# Shaping a minibinder against MIF

The target is macrophage migration inhibitory factor (MIF) from Actinomycetota.

Target sequence: MPVIHVHTSEELSLGQRDALKAHFGRAITAVPGKTEQWLMCIFEDSPMYFGGDDTTPSAYVEVNVFGDSVARENWEKLTTEIMGAFKAETNIPNDRTYIRYTATKDWGWNGSNF

Starting minibinder sequence: DNGLTEPERRALFALVRTYMDMITATDNILQDLKRSGKGSKEVIAALEDIIARLTEAMDAVIPILAS

This is the structural model for those sequences.
Amino acid sequence: MPVIHVHTSEELSLGQRDALKAHFGRAITAVPGKTEQWLMCIFEDSPMYFGGDDTTPSAYVEVNVFGDSVARENWEKLTTEIMGAFKAETNIPNDRTYIRYTATKDWGWNGSNF
Amino acid sequence: DNGLTEPERRALFALVRTYMDMITATDNILQDLKRSGKGSKEVIAALEDIIARLTEAMDAVIPILAS
């Protein structure tokens, strides 16, 4: 049960979202026990201010997974894949993109908690 | 409705969590051996296979819970 939640300073096109979700479906397997079948991707845009600049494109990515923890090496592989996807599909500079990683045992699905 | 009783549903949710805990523990061992360089190729391959098998087992349980 993984979620990749993408916030961008500008609205992504339908084509960009389609391409990114395909990249993320392949990339999420870097996290042990995760597959595209249970991946949720969320795309939204909002005003962003980063380092005194609110005009250059920016992104904030939240990766949330069910589980106690994830080894740093798996997160590093996922970072490489996510940043590669952004480079291929967007105009967002790598140095204006944050990724936050969270693993938690506290996960609900289908009306119950794991 | 998948025909499960409430006790059956709770048990299968707990089983999914148990599989995820085993996957996490196994991967922690795998990454520690890779990082230290002390893992043989055979042991590393076995741990990767164990994680894959545990993932398949967990993925077989999850659809039983879907409505």

All structures and binding outcomes here are computational predictions, not measurements.

## The far end of helix 1

The first mutant carries Arg35Lys in the binder's first helix and scores level with the starting design. Arg35 forms a salt bridge with target Glu73 while sitting near the like-charged target Arg72. Lysine keeps the bridge without that close approach, but the relief brings no apparent benefit. The starting design remains the parent, the best design so far and the basis for the next mutant.

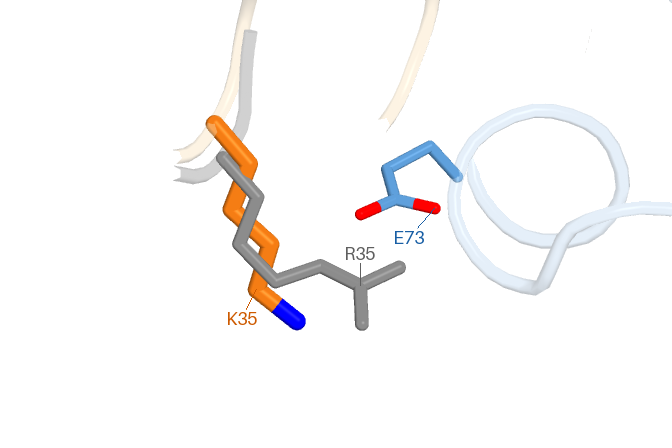
Arg35Lys beside target Glu73, with the old side chain in gray, the new one in orange and the target in blue. Each close-up shows one of several predicted models, with close polar atoms joined by dashes; the description keeps to bonds found in a majority of the models.

## Around the target's aromatic patch

Ile62Met, in helix 2, is predicted to be helpful. Isoleucine rests against target Met1, Trp38 and Trp109, and methionine keeps these partners while also reaching target Phe114. A longer, unbranched side chain probably threads more easily among the rings while staying hydrophobic. This mutant becomes the parent.

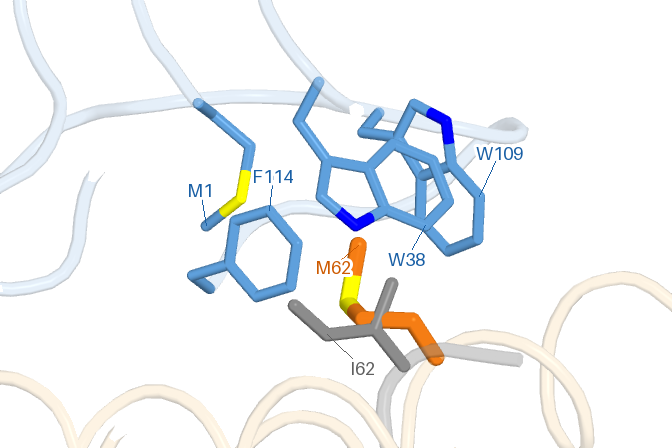
Ile62Met among target Met1, Trp38, Trp109 and Phe114.

Combining Arg9Met and Arg17Asn in helix 1 with Asp59Tyr in helix 2 is neutral in the calculation, so the parent stays. Met9 gives up the arginine's hydrogen bonds to target Ser112 and the backbone of target Asn110. Asn17 still touches target Phe66 and Phe114, but trades hydrogen bonds to the target backbone for one to target Lys105.

Tyr59, replacing an aspartate that only grazes MIF, lies against target Thr35 and Trp38 and hydrogen-bonds to the backbone of target Met1 and Gly33. The gains and losses may cancel.

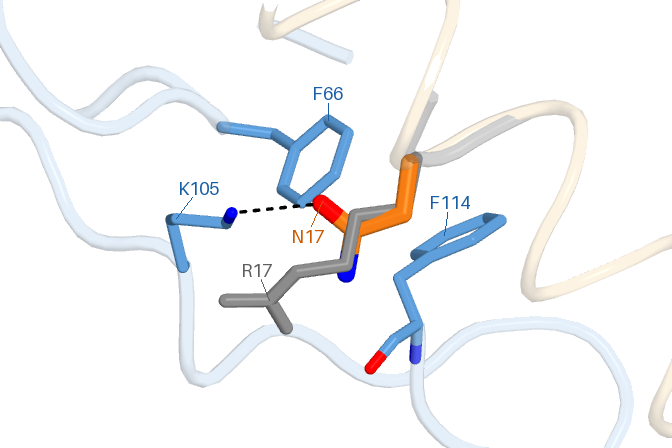
Arg17Asn with target Phe66, Lys105 and Phe114.

A mutant with Arg17Ser, Asp27Asn and Gln31Arg, all in helix 1, scores below the parent. The short Ser17 hydrogen-bonds to target Lys105 and touches target Phe114, but loses target Phe66 and the arginine's bonds to the target backbone. Asn27 preserves the contact with target Pro32 and the hydrogen bond to target Asn74, while Arg31 keeps target Glu73 and loses target Ala71. Thinner packing along the helix is a plausible cause, though no single substitution can be blamed.

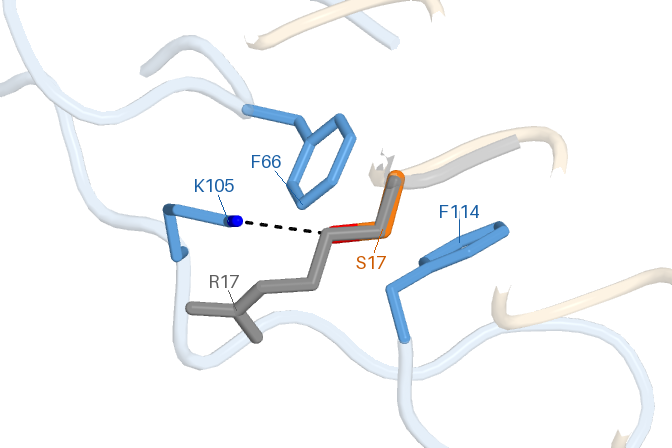
Arg17Ser with target Phe66, Lys105 and Phe114.

The calculation strongly disfavors Phe13Trp in helix 1. Both rings contact target Trp109, Ser112, Asn113 and Phe114, so the differences show up in the neighbors. Binder Arg9 loses its hydrogen bond to the backbone of target Asn110, and binder Arg17 draws away from target Phe66 and Lys105. The larger indole may act as a wedge, disturbing the residues one helical turn to either side.

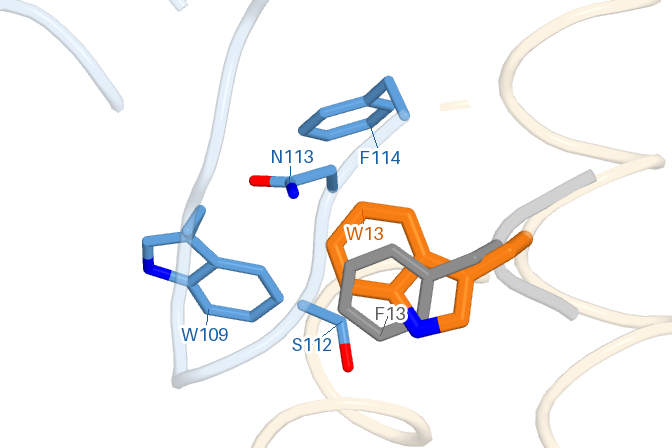
Phe13Trp against target Trp109, Ser112, Asn113 and Phe114.

Pro63Ser, in helix 2, scores above the parent and is carried forward with Met62. The proline makes no lasting contact with MIF, and serine only brushes target Gln37 and Trp38, so contacts explain little. The benefit may lie within the binder: proline lacks the backbone NH that a helix uses for hydrogen bonding, and replacing it could relax the turn that holds Met62.

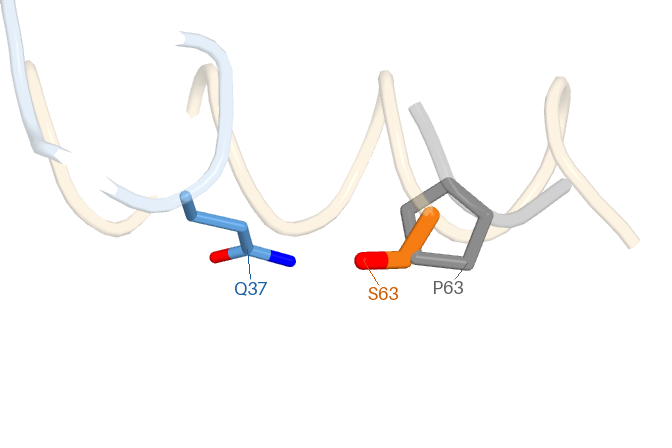
Pro63Ser near target Gln37.

Together, Phe13Met, Val16Ile and Arg17Asn in helix 1 are predicted to be harmless, but offer no gain and are not kept. Met13 retains the phenylalanine's partners except target Asn113, and Ile16 touches target Phe114 as valine does. Asn17 hydrogen-bonds to target Lys105 but lets go of target Phe66 and Phe114.

Elsewhere, binder Asp21 gains a salt bridge with target Lys105 while nearing the like-charged target Asp68. Binder Ala66 picks up target Trp38, and binder Met62 loses target Phe114. The rearrangement looks like an even trade.

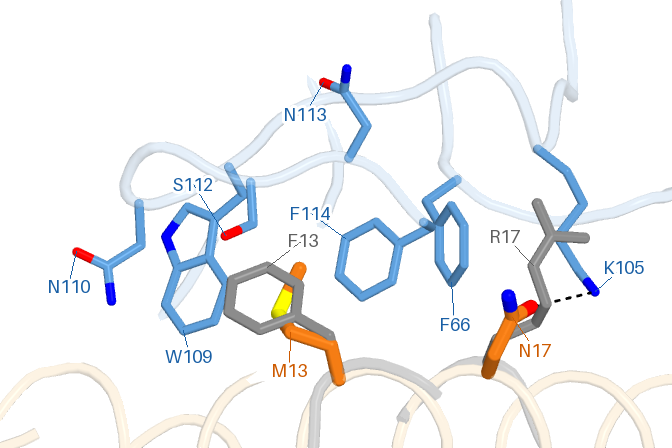
Phe13Met and Arg17Asn with target residues including Phe66, Lys105, Trp109 and Phe114.

Thr24Val in helix 1, with Thr55Ile and Leu65Ile in helix 2, scores far below the parent. In the parent, Thr24 skims target Ser69 and Thr55 sits against target Gly33, while Leu65 leans on target Trp109 and hydrogen-bonds through its backbone to target Asn110. The mutant cannot be placed reliably on MIF, so its contacts are unknown. Extra bulk at position 55 or altered branching at 65 could spoil the fit, but these are guesses, and the substitutions are not tested separately.

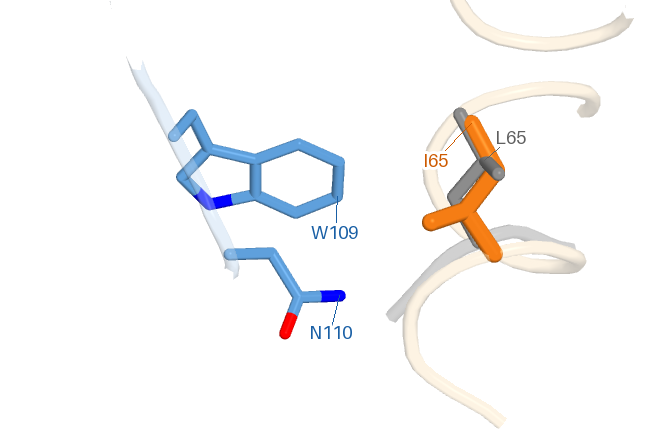
Leu65Ile with target Trp109 and Asn110.

## The middle of helix 1 and the surrounding scaffold

Leu30Lys and Lys34Ile in helix 1, plus Ile64Tyr in helix 2, are favored by the calculation, and all three pass into the parent. None of these positions holds a consistent contact with MIF before or after. The visible gain is next door, where binder Ser63 now hydrogen-bonds to target Gln37. The set may adjust how the helices sit, although no member can be credited individually.

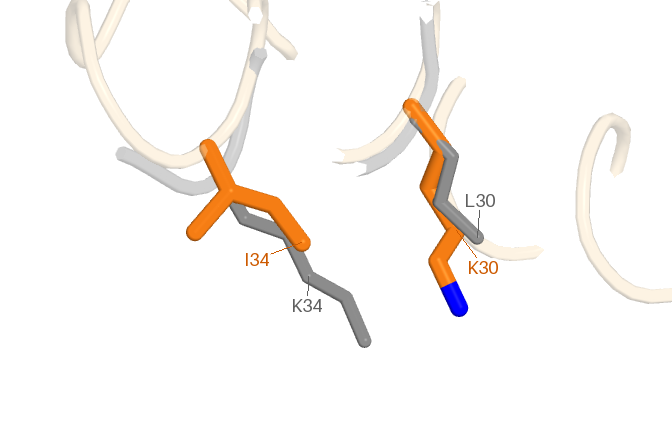
Leu30Lys and Lys34Ile, with no target residue near enough to draw.

Met20Ser, midway along helix 1, scores about the same as the new parent and is not adopted. Serine touches target Phe66 just as methionine does, which suggests that this position does not need a long hydrophobic side chain.

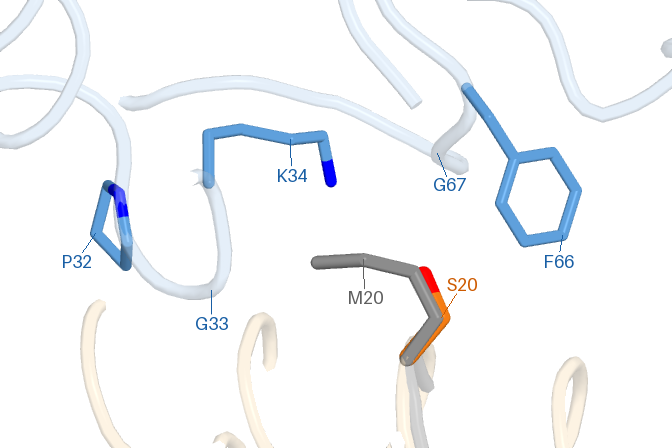
Met20Ser with target Pro32, Gly33, Lys34, Phe66 and Gly67.

Gly3Asn makes no real difference in the calculation. This position lies in the binder's N-terminal loop, where neither residue settles against MIF, so the added amide has no evident partner on the target.

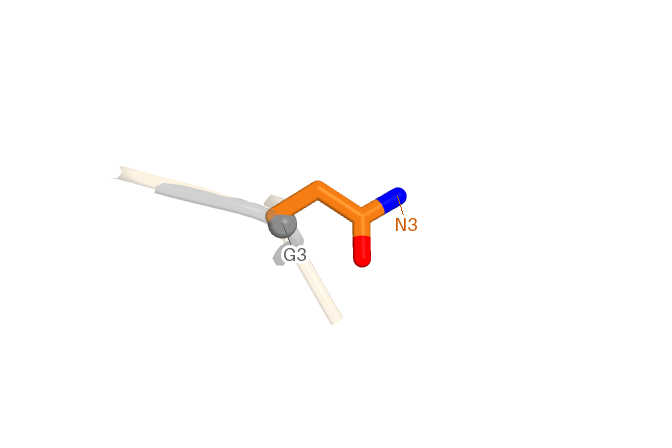
Gly3Asn, with no target residue within drawing range.

Met20Ser joined by Val43Thr and Ala57Leu is predicted to be harmless, and the parent is unchanged. Ser20 again keeps the contact with target Phe66. Positions 43 and 57, both in helix 2, stay out of the interface with either their old or their new side chains.

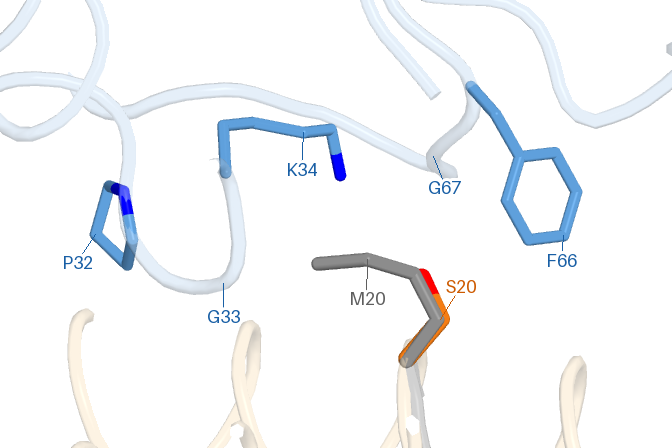
Met20Ser near target Pro32, Gly33, Lys34, Phe66 and Gly67.

Pro7Glu scores on a par with the parent. Neither residue engages MIF from this spot at the start of helix 1. Proline is generally comfortable in a helix's first turn, which may be why removing it matters less here than at binder position 63.

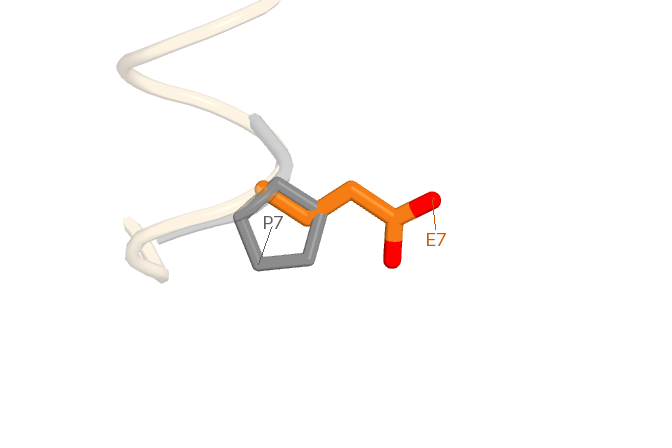
Pro7Glu, with no target residue close enough to show.

Putting Pro7Glu, Met20Ser and Ala57Leu together is neither favored nor disfavored. Of the three positions, only 20 touches the target, still at Phe66. Binder Arg17 loses its hydrogen bond to the backbone of target Lys105 at no evident net cost, and the parent stays as it is.

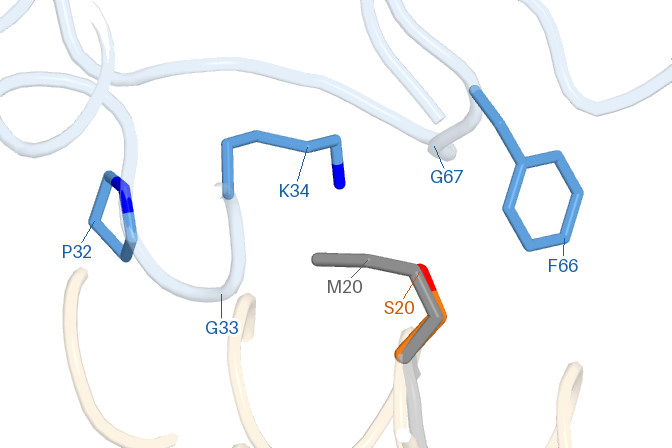
Met20Ser alongside target Pro32, Gly33, Lys34, Phe66 and Gly67.

## Along the face of helix 1 and beyond its edges

The helix 1 combination of Arg9Met, Phe13Tyr and Asn28Tyr is predicted to be harmful. Met9 forfeits the hydrogen bonds to target Asn110 and Ser112, leaving only a glancing touch on the latter. Tyr13 keeps the phenylalanine's contacts and adds a hydrogen bond to the backbone of target Trp109. Tyr28 turns marginal contacts into a hydrogen bond with target Ser69 and packing against target Ala71.

New hydrogen bonds evidently do not guarantee a better prediction. Met9 also appears in an earlier neutral mutant, so the cost could come from an uncompensated loss of Arg9, from crowding by a tyrosine, or from both.

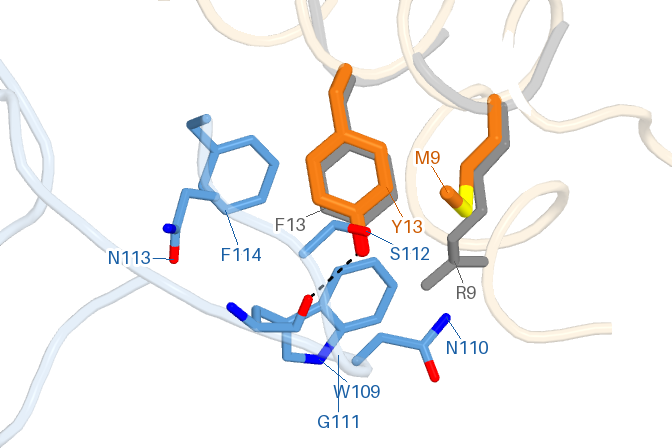
Phe13Tyr and Arg9Met beside the target loop from Trp109 to Phe114.

With Asp1Ser, the design scores level with the parent. The binder's first residue sits in a loop and forms no persistent contact with MIF either way, so its negative charge appears to matter little.

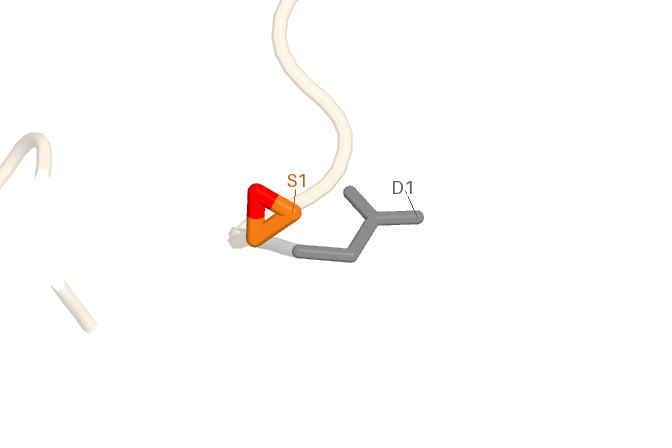
Asp1Ser, with no target residue near enough to appear.

Ala57Leu on its own is predicted to be harmless and is not kept. Neither side chain engages the target. Binder Arg17 again loses its hydrogen bond to the backbone of target Lys105, a further hint that this bond is dispensable.

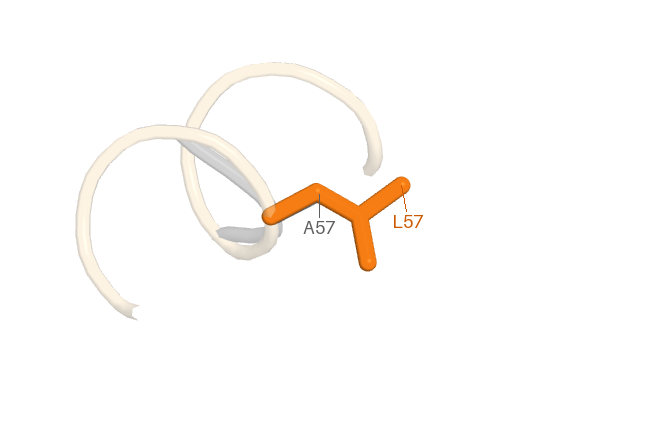
Ala57Leu, with no target residue in drawing range.

Met20Tyr is disfavored by the calculation. Methionine touches only target Phe66, whereas tyrosine also reaches target Met1, Gly33 and Lys34 and hydrogen-bonds to the backbone of that Met1. These added contacts do not explain the decline. Since both flexible methionine and small serine are tolerated, a rigid ring may crowd the site, or burying its hydroxyl may cost more than the new bond repays.

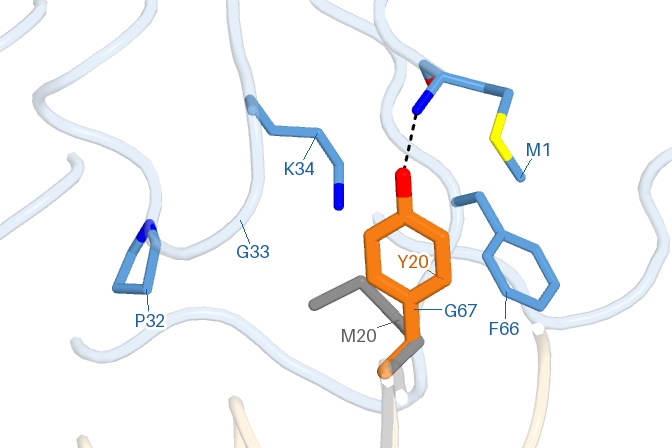
Met20Tyr among target Met1, Pro32, Gly33, Lys34, Phe66 and Gly67.

## The whole interface

The best design carries Leu30Lys, Lys34Ile, Ile62Met, Pro63Ser and Ile64Tyr. It scores far above the starting design, and its interface is predicted with confidence.

Final sequence: DNGLTEPERRALFALVRTYMDMITATDNIKQDLIRSGKGSKEVIAALEDIIARLTEAMDAVMSYLAS

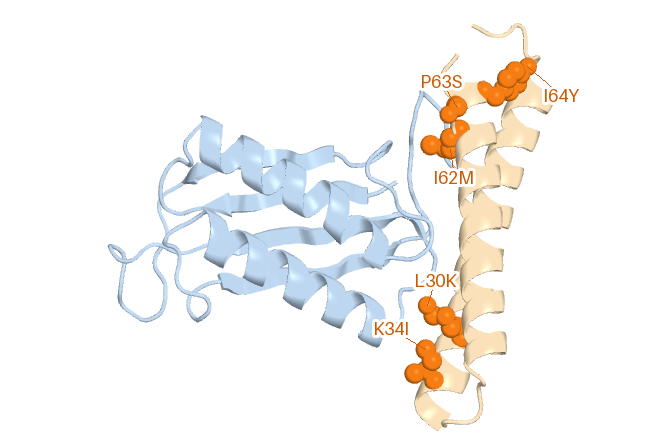
The final complex, with MIF in pale blue, the binder in pale orange and the side chains that differ from the start as orange spheres.

The predictions favor a binder that covers the target's aromatic residues Trp38, Phe66, Trp109 and Phe114 with well-fitting side chains. On helix 2, that means flexible methionine over isoleucine at 62 and serine over proline at 63, with Leu65 and Ala66 resting on target Trp109. Helix 1 supplies phenylalanine at 13 and a modest hydrophobic residue at 16. Arg9 and Arg17 flank them with hydrogen bonds, although both can be replaced in some combinations.

Farther along, the best design covers target Pro32 and Gly33 with Ile23, Thr55 and Met58. Its polar Asp27 and Gln31 hydrogen-bond to target Asn74, and position 35 pairs with target Glu73 as either arginine or lysine. Outside the interface, binder Lys30, Ile34 and Tyr64 are favored as a set.

The calculation argues against larger rings in the binding face, above all tryptophan at binder position 13 and also tyrosine at 20, even when they preserve or add contacts. It also disfavors three combinations, without singling out a member of any: Ser17 with Asn27 and Arg31, Met9 with Tyr13 and Tyr28, and most strongly Val24 with Ile55 and Ile65.